Refining an antibody against an antirepressor protein

The antibody covers a mixed surface on its target, an antirepressor protein C-terminal domain-containing protein: a helix bearing polar and hydrophobic side chains, the neighbouring strands, and a loop between them.

Target sequence: MGRRNHGDYVYTLKQAARLIGYHEHEFIDLMIERGILYQVCLTLYPKAKYLQEKLFIIMTDENQVNHSFVTDKGVNYLRDNL

Starting antibody variable domains: VH: QVQLQESGPGLVKPSETLSLTCTVSGFSVDDFPWHWVRQAPGKGLEWLGVIIEGGNAHYNTPFTSRLTISVDTSKNQFSLKLSSVTAADTAVYYCARIVYYPGFHWGQGTLVTVSS VL: EIVLTQSPDFQSVTPKEKVTITCRASQSSSSSLHWYQQKPDQSPKLLIKHTSQLLSGIPSRFSGSGSGTDFTLTINSLEAEDAATYYCQQASESSITFGQGTKLEIK

Modelled complex:
Amino acid sequence: MGRRNHGDYVYTLKQAARLIGYHEHEFIDLMIERGILYQVCLTLYPKAKYLQEKLFIIMTDENQVNHSFVTDKGVNYLRDNL
Amino acid sequence: QVQLQESGPGLVKPSETLSLTCTVSGFSVDDFPWHWVRQAPGKGLEWLGVIIEGGNAHYNTPFTSRLTISVDTSKNQFSLKLSSVTAADTAVYYCARIVYYPGFHWGQGTLVTVSS
Amino acid sequence: EIVLTQSPDFQSVTPKEKVTITCRASQSSSSSLHWYQQKPDQSPKLLIKHTSQLLSGIPSRFSGSGSGTDFTLTINSLEAEDAATYYCQQASESSITFGQGTKLEIK
């Protein structure tokens, strides 16, 4: 399920895929193909447009590894546009 | 069409800082990511690092203490600084955009020699 | 970290022959494997992305295959213009890794 971030729920890419009706790898591949995400090493980043529109957020863990999360707005957008 | 062009001194003395700039054409430098890769003479390709959204950089482990990658949006450029160089840092340096869905590009490369 | 080991390091080849280059990863990864061609004094050129997908403009004599830790690049009928060094490439968590390269020469 999602977790709270400043009063809003956010979801991992796996959780968002599940909510929208995709297997995780299928979801990620489609988003890269559509130019929504890009990959650096094994980390996935949203393009600036989608960060600015608050469809995703990036959170940094204690090991300085970045993780991209999907917001509620992001889930609704992706459900309608993938 | 996106074009990448490296520029900087071709000769750097040992212990000094190697500085290179990549000029981006056909794309905004704010459309991350941007990479640096090098190739020592007669050797293979070695990835140095990348700069991503927010101006954050990620460096290959051997270079974390010596390497800085930065962006200058006013000039549409990104840059590399490698401190405390030795002869082992002699290489052709490439700037690159390594994205396997639209936008894959490499610069022409520039040879930097580290010598007294 | 992933180490990519290519074979052979060097091969001298007659035109029209079939050439196979292998790339072996030290461990399995979910990351895609890619193939580059680099001619002397030129930057690398992406030939094949995601193991087997030829880029636009790449001749159909090039093909790629593999999975897990074992990957191959095949040139079905070598042309003189294919003389170059070939690299495989894969990502790990913290880096992008290239194979050591395979140099092809024409006899």

Residues are numbered sequentially along each chain, not by an antibody scheme. At the start, heavy-chain Pro33, Ile52 and Glu53 gather around target Tyr38, heavy-chain Asp31 forms a salt bridge with target Lys47, and heavy-chain Tyr101 rests against target Ile32. The target's Cys41–Leu42 loop meets heavy-chain Trp47 and light-chain Ala91 and Ser92.

Each round alters the best design so far, called the parent. All structures and binding effects are computed rather than measured, and may be mistaken.

Round 1. Problem: Does light-chain S95D make this a weaker binder? Solution: Yes, it is predicted to be weaker, and the parent stays. Ser95, in CDR-L3, only grazes target Cys41, and the variant cannot be placed reliably on the target. A negative charge may be unwelcome beside this hydrophobic loop.

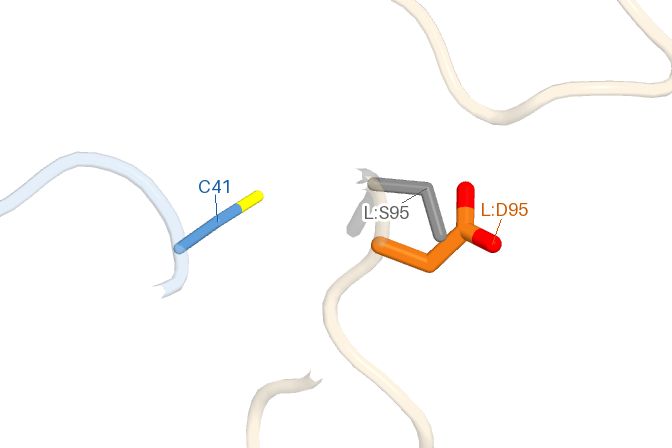
Light-chain S95D near target Cys41, with the old side chain gray, the new one orange and target residues blue. Only one of the repeated predictions is pictured each time, with dashes for its possible hydrogen bonds; the description keeps to bonds found in a majority of the models.

Round 2. Problem: What would you expect heavy-chain Y101R/light-chain E93D to do to binding? Solution: Probably weaken it greatly, according to the prediction, so neither is kept. In the parent, CDR-H3 Tyr101 lies against target Ile32, while light-chain Glu93 brushes target Cys41 and Leu42. Arginine may cover isoleucine less well than an aromatic ring does, but the variant has no dependable pose and either substitution could be responsible.

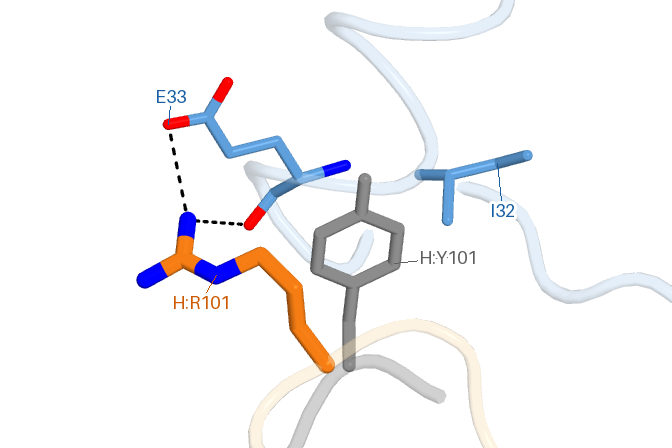
Heavy-chain Y101R with target Ile32 and Glu33.

Round 3. Problem: Is it correct to say that heavy-chain P33T outperforms the parent? Solution: Correct; predicted binding improves, and this becomes the parent. Threonine, like proline, leans on target Tyr38 from CDR-H1. The new contacts arise elsewhere: heavy-chain Phe32, Glu53 and Ile98 reach target Gly35, Lys47 and Ile32, respectively. Removing proline's backbone constraint may let the surrounding loops settle closer.

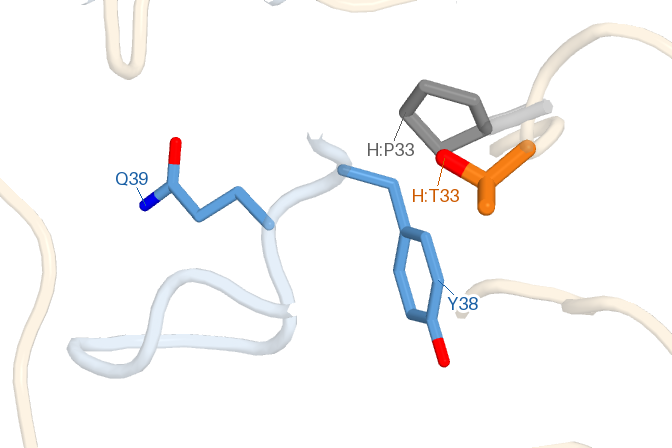
Heavy-chain P33T with target Tyr38 and Gln39, the old binder laid onto the new pose.

Round 4. Problem: Is heavy-chain H58F/light-chain E93Q tolerated without loss of affinity? Solution: Yes, predicted affinity even improves, and both carry forward. In CDR-H2, Phe58 keeps histidine's contact with target Val40, offering it a more hydrophobic ring. Light-chain Gln93 retains glutamate's contact with target Leu42 and adds target Val65. Both substitutions plausibly suit these nonpolar partners, though their contributions cannot be separated.

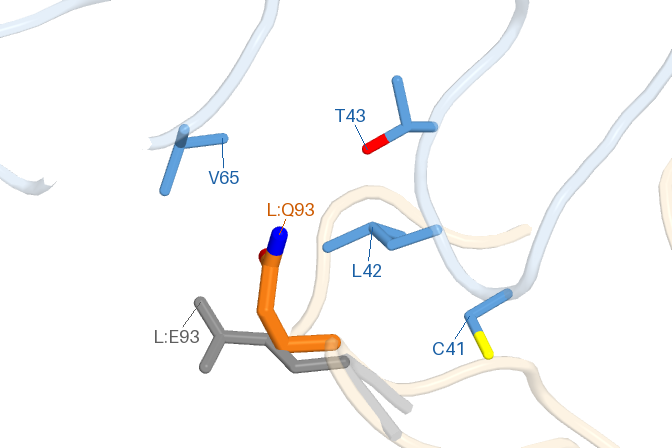
Light-chain E93Q with target Cys41, Leu42, Thr43 and Val65.

Round 5. Problem: Is binding better after heavy-chain I98L/Y101H, or not? Solution: Better, as modelled, and the pair joins the parent. In CDR-H3, Leu98 touches target Ile32 and Gln39 just as isoleucine does. The outgoing Tyr101 contacts target Ile28, Gln39 and Leu44 and hydrogen-bonds to the backbone of target Leu42. Of these partners, histidine keeps only Ile28, but it preserves a backbone hydrogen bond to target Asp29 and adds side-chain bonds to target His25 and Asp29. This polar fit to the helix may outweigh the losses, which include light-chain Ser32's bond to target His25.

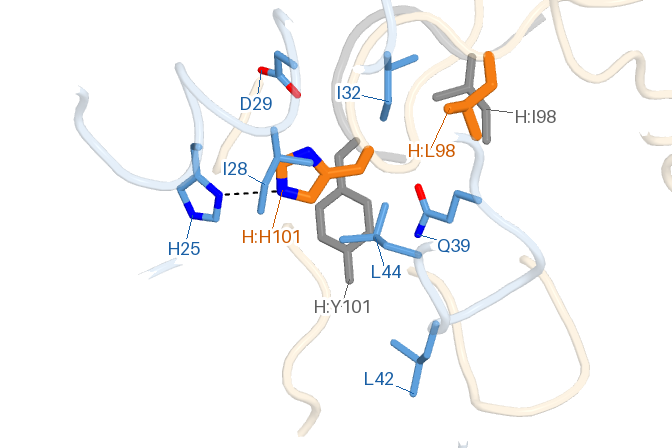
Heavy-chain I98L/Y101H with target His25, Ile28, Asp29, Ile32 and Gln39.

Round 6. Problem: Might light-chain S92I/S95L make this a weaker binder? Solution: Yes, far weaker in the prediction, and the parent stands. Light-chain Ser92 makes a backbone-to-backbone hydrogen bond with target Leu42, and light-chain Ser95 lies at the edge of target Cys41. Larger side chains may crowd this loop, although no trustworthy pose emerges to show it.

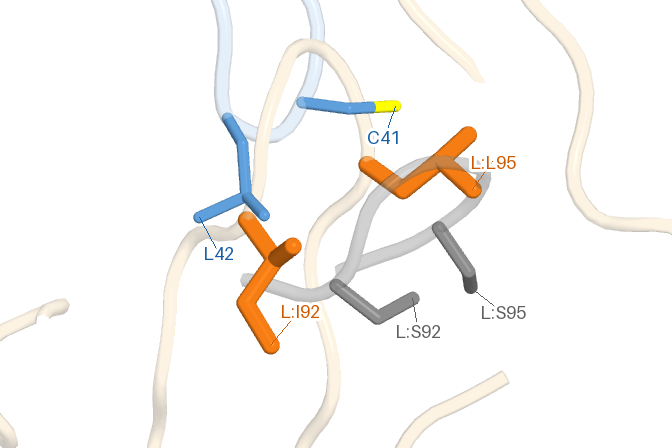
Light-chain S92I/S95L with target Cys41 and Leu42, the variant laid onto the parent's pose.

Round 7. Problem: What, if anything, should heavy-chain F32M/light-chain S95Y do to binding? Solution: The pair is expected to weaken it sharply and is dropped. Heavy-chain Phe32 sits against target Glu33 and Gly35 in the parent. Losing that ring could matter, as could adding a bulky tyrosine near target Cys41, but the variant's placement is too uncertain to tell.

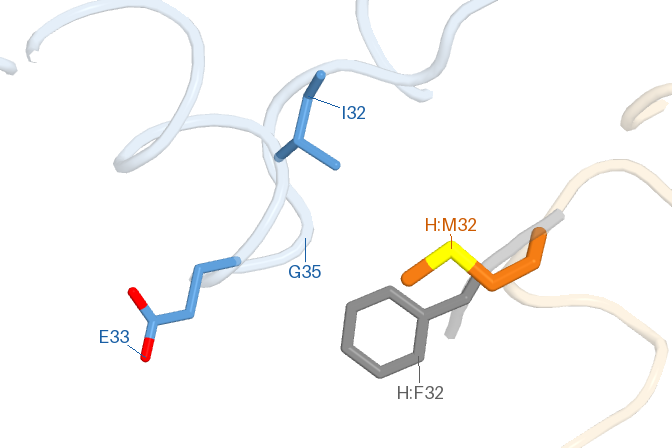
Heavy-chain F32M with target Ile32, Glu33 and Gly35.

Round 8. Problem: Is it correct that heavy-chain T33S/H101Y outperforms the parent? Solution: No; it is predicted to underperform and is set aside. Lacking threonine's methyl group, heavy-chain Ser33 only skims target Tyr38. Heavy-chain Tyr101 trades histidine's side-chain bonds to the helix for contacts with target Gln39, Leu42 and Leu44. Light-chain Ser32 regains its bond to target His25, while heavy-chain Asp30 loses a backbone bond to target Lys47. Either substitution could account for the decline.

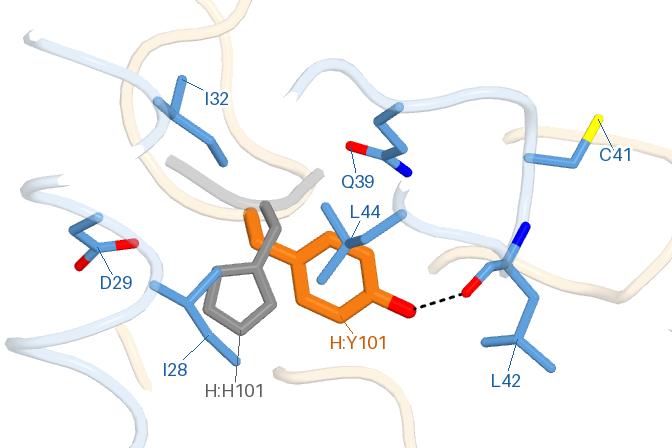
Heavy-chain H101Y with target Ile28, Asp29, Gln39, Leu42 and Leu44.

Round 9. Problem: Is heavy-chain H101Y alone tolerated without loss of affinity? Solution: No, computed affinity falls, so histidine stays. Tyrosine keeps the backbone bond to target Asp29 and again reaches target Gln39, Leu42 and Leu44, but gives up the side-chain bonds to target His25 and Asp29. This isolated comparison suggests that those bonds are worth more here than tyrosine's wider packing.

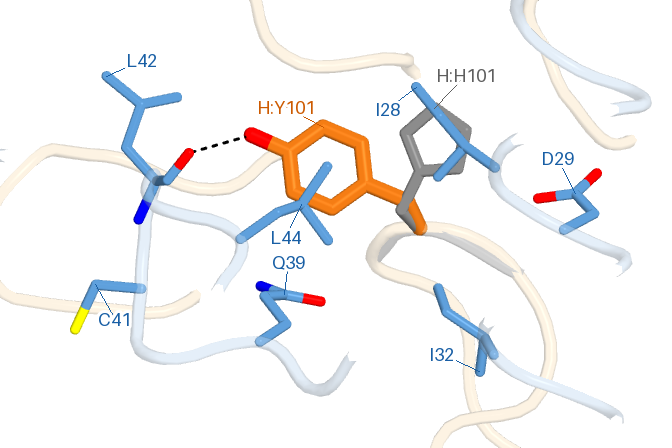
Heavy-chain H101Y with target Asp29, Gln39, Leu42 and Leu44.

Round 10. Problem: Is binding better after heavy-chain T33L/H101Y, or not? Solution: It is predicted to be much worse, and the parent is retained. No reliable pose shows what becomes of the parent's contacts with target Tyr38 and the helix. Since H101Y alone costs less, leucine probably adds to the loss, perhaps because it is too large for threonine's place beside target Tyr38.

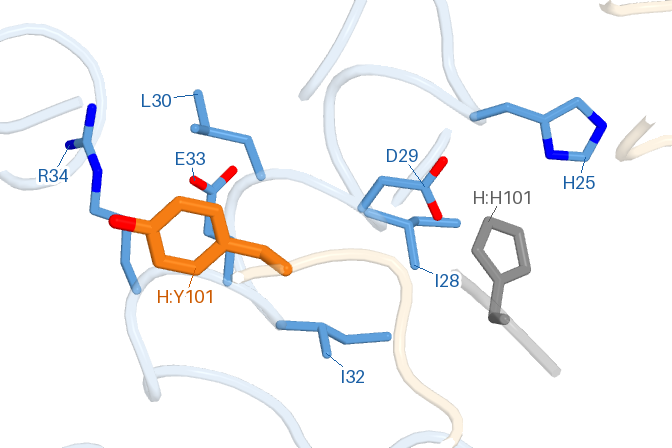
Heavy-chain H101Y with target His25, Ile28, Asp29 and Ile32, the variant laid onto the parent's pose.

Round 11. Problem: Could you tell me whether heavy-chain E53D/F58H makes a weaker binder? Solution: Yes, a much weaker one as modelled, so neither is adopted. In CDR-H2, Glu53 lies along target Lys47 and Ala48 and hydrogen-bonds to the latter's backbone. The shorter aspartate exchanges these contacts for a salt bridge to that lysine. Heavy-chain His58 still meets target Val40 and adds target Cys41, while light-chain Ala91 loses target Leu42. The new salt bridge apparently cannot offset the combined loss of reach and hydrophobicity.

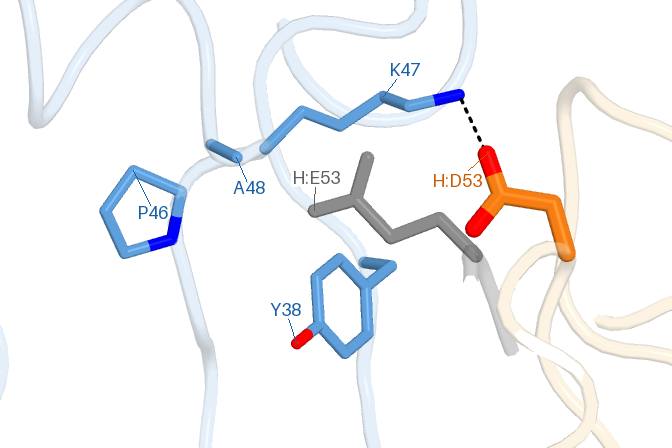
Heavy-chain E53D with target Tyr38, Pro46, Lys47 and Ala48.

Round 12. Problem: What would you expect heavy-chain I52A/H101S to do to binding? Solution: Probably strengthen it, by the prediction, and this becomes the parent. In CDR-H2, Ala52 still touches target Tyr38. Heavy-chain Ser101 gives up histidine's side-chain contacts with the helix, keeps the backbone bond to target Asp29 and hydrogen-bonds to target Gln39. Heavy-chain Phe32 now meets target Ile32, heavy-chain Thr33 bonds to the backbone of target Gln39, and light-chain Gln93 bonds to target Thr43. Smaller side chains may allow closer seating, though neither substitution is tested alone.

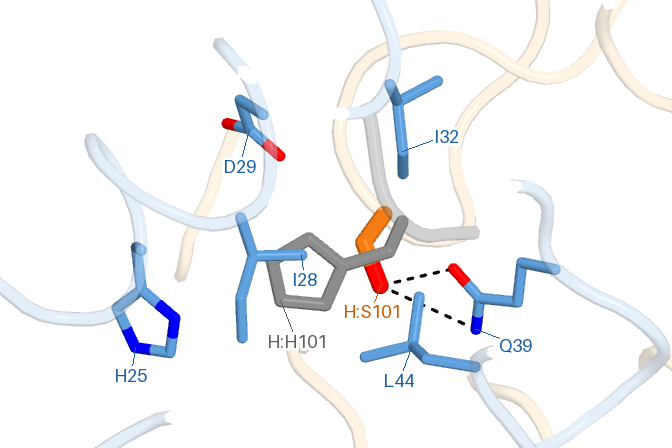
Heavy-chain H101S with target His25, Ile28, Asp29 and Gln39.

Round 13. Problem: Is it fair to say that heavy-chain D31E/light-chain S32G outperforms the parent? Solution: No; its predicted binding is weaker, and the parent remains. Heavy-chain Asp31's salt bridge with target Lys47 dwindles to a glancing contact with glutamate, suggesting that length matters as well as charge. In CDR-L1, serine and glycine alike scarcely reach target His25, although glycine could also loosen the loop.

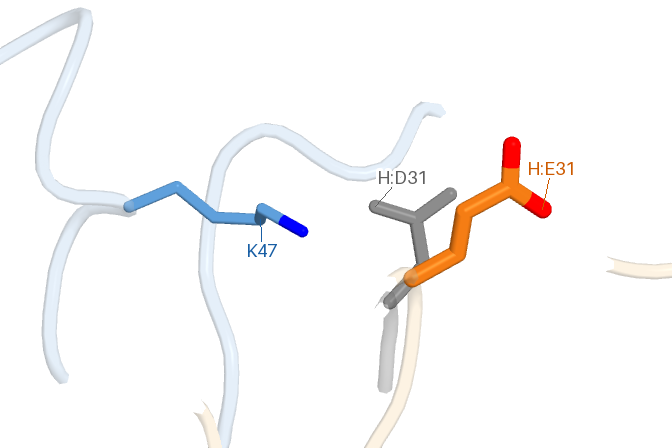
Heavy-chain D31E with target Lys47.

Round 14. Problem: Is light-chain H50R/S92F tolerated without loss of affinity? Solution: No, a large loss is predicted, and both are discarded. In CDR-L2, His50 rests on target His25 and hydrogen-bonds to target Asp29. Arginine adds a hydrogen bond to the former and forms a salt bridge with the latter. However, light-chain Phe92 lacks serine's backbone bond to target Leu42, and light-chain Ala91 loses that same partner. Disturbing the grip on this loop may cost more than arginine gains.

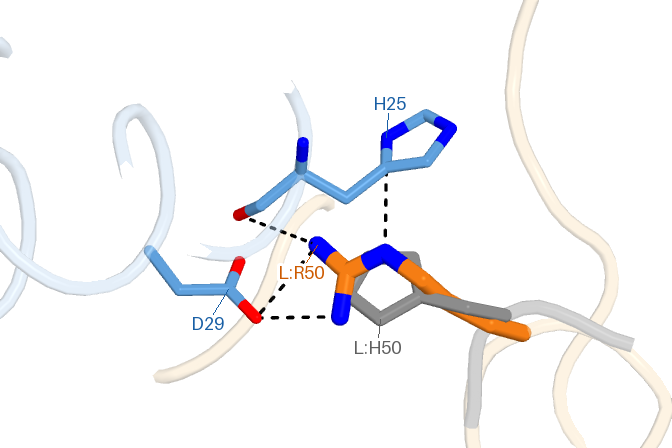
Light-chain H50R with target His25 and Asp29.

Round 15. Problem: Is binding better after heavy-chain A52N/light-chain S92G, or not? Solution: It is computed to be far worse, leaving the parent in place. Asparagine adds a hydrogen bond to target Tyr38, and glycine preserves the backbone bond to target Leu42. Yet heavy-chain Phe32 and Glu53 lose their packing against target Ile32 and Tyr38, respectively, and heavy-chain Thr33 loses its bond to target Gln39. Asparagine may displace its neighbours, or glycine may make CDR-L3 too flexible.

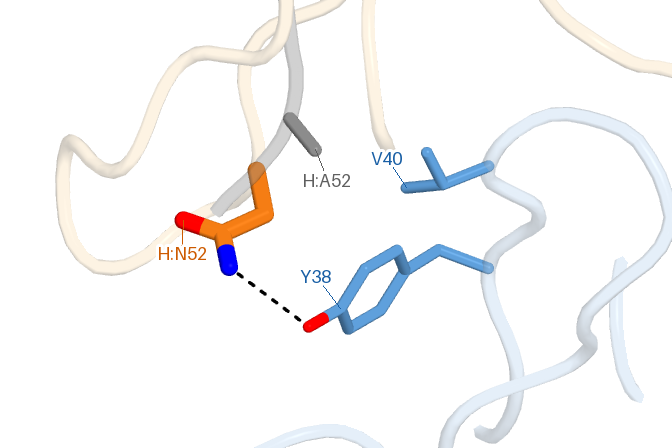
Heavy-chain A52N with target Tyr38 and Val40.

The best design is that of round 12, carrying heavy-chain P33T/I52A/H58F/I98L/Y101S and light-chain E93Q. It is predicted to bind far better than the start, with a confidently modelled interface.

Final sequence: VH: QVQLQESGPGLVKPSETLSLTCTVSGFSVDDFTWHWVRQAPGKGLEWLGVIAEGGNAFYNTPFTSRLTISVDTSKNQFSLKLSSVTAADTAVYYCARLVYSPGFHWGQGTLVTVSS VL: EIVLTQSPDFQSVTPKEKVTITCRASQSSSSSLHWYQQKPDQSPKLLIKHTSQLLSGIPSRFSGSGSGTDFTLTINSLEAEDAATYYCQQASQSSITFGQGTKLEIK

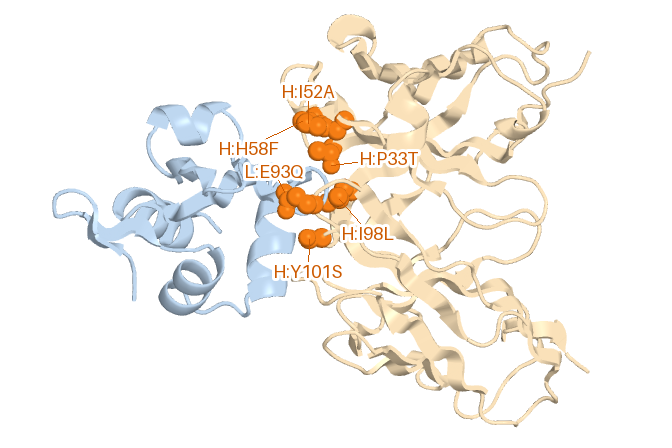
The whole final complex, with the target pale blue, the binder pale orange and side chains that differ from the start as orange spheres.

Around target Tyr38, Gln39 and Val40, the predictions favor threonine at heavy-chain 33, a small residue at heavy-chain 52 and a hydrophobic ring at heavy-chain 58. Near target Lys47 and Ala48, they favor acids of particular lengths, heavy-chain Asp31 and Glu53. Along the helix, heavy-chain Phe32 and Leu98 cover target Ile32, while light-chain His50 and the backbone of heavy-chain 101 engage target Asp29; a compact hydrogen-bonding side chain is preferred to tyrosine at the latter position. At the target's Cys41–Leu42 loop, the favored arrangement keeps heavy-chain Trp47, light-chain Ala91 and the backbone bond of light-chain Ser92, with neutral Gln93 beside it.

The predictions discourage charge or bulk at light-chain 95, replacing light-chain Ser92, enlarging heavy-chain Thr33, and gaining a polar bond at the expense of neighbouring contacts. Most of these preferences rest on paired substitutions, so they are less certain than those for heavy-chain P33T and against heavy-chain H101Y and light-chain S95D, each tested alone.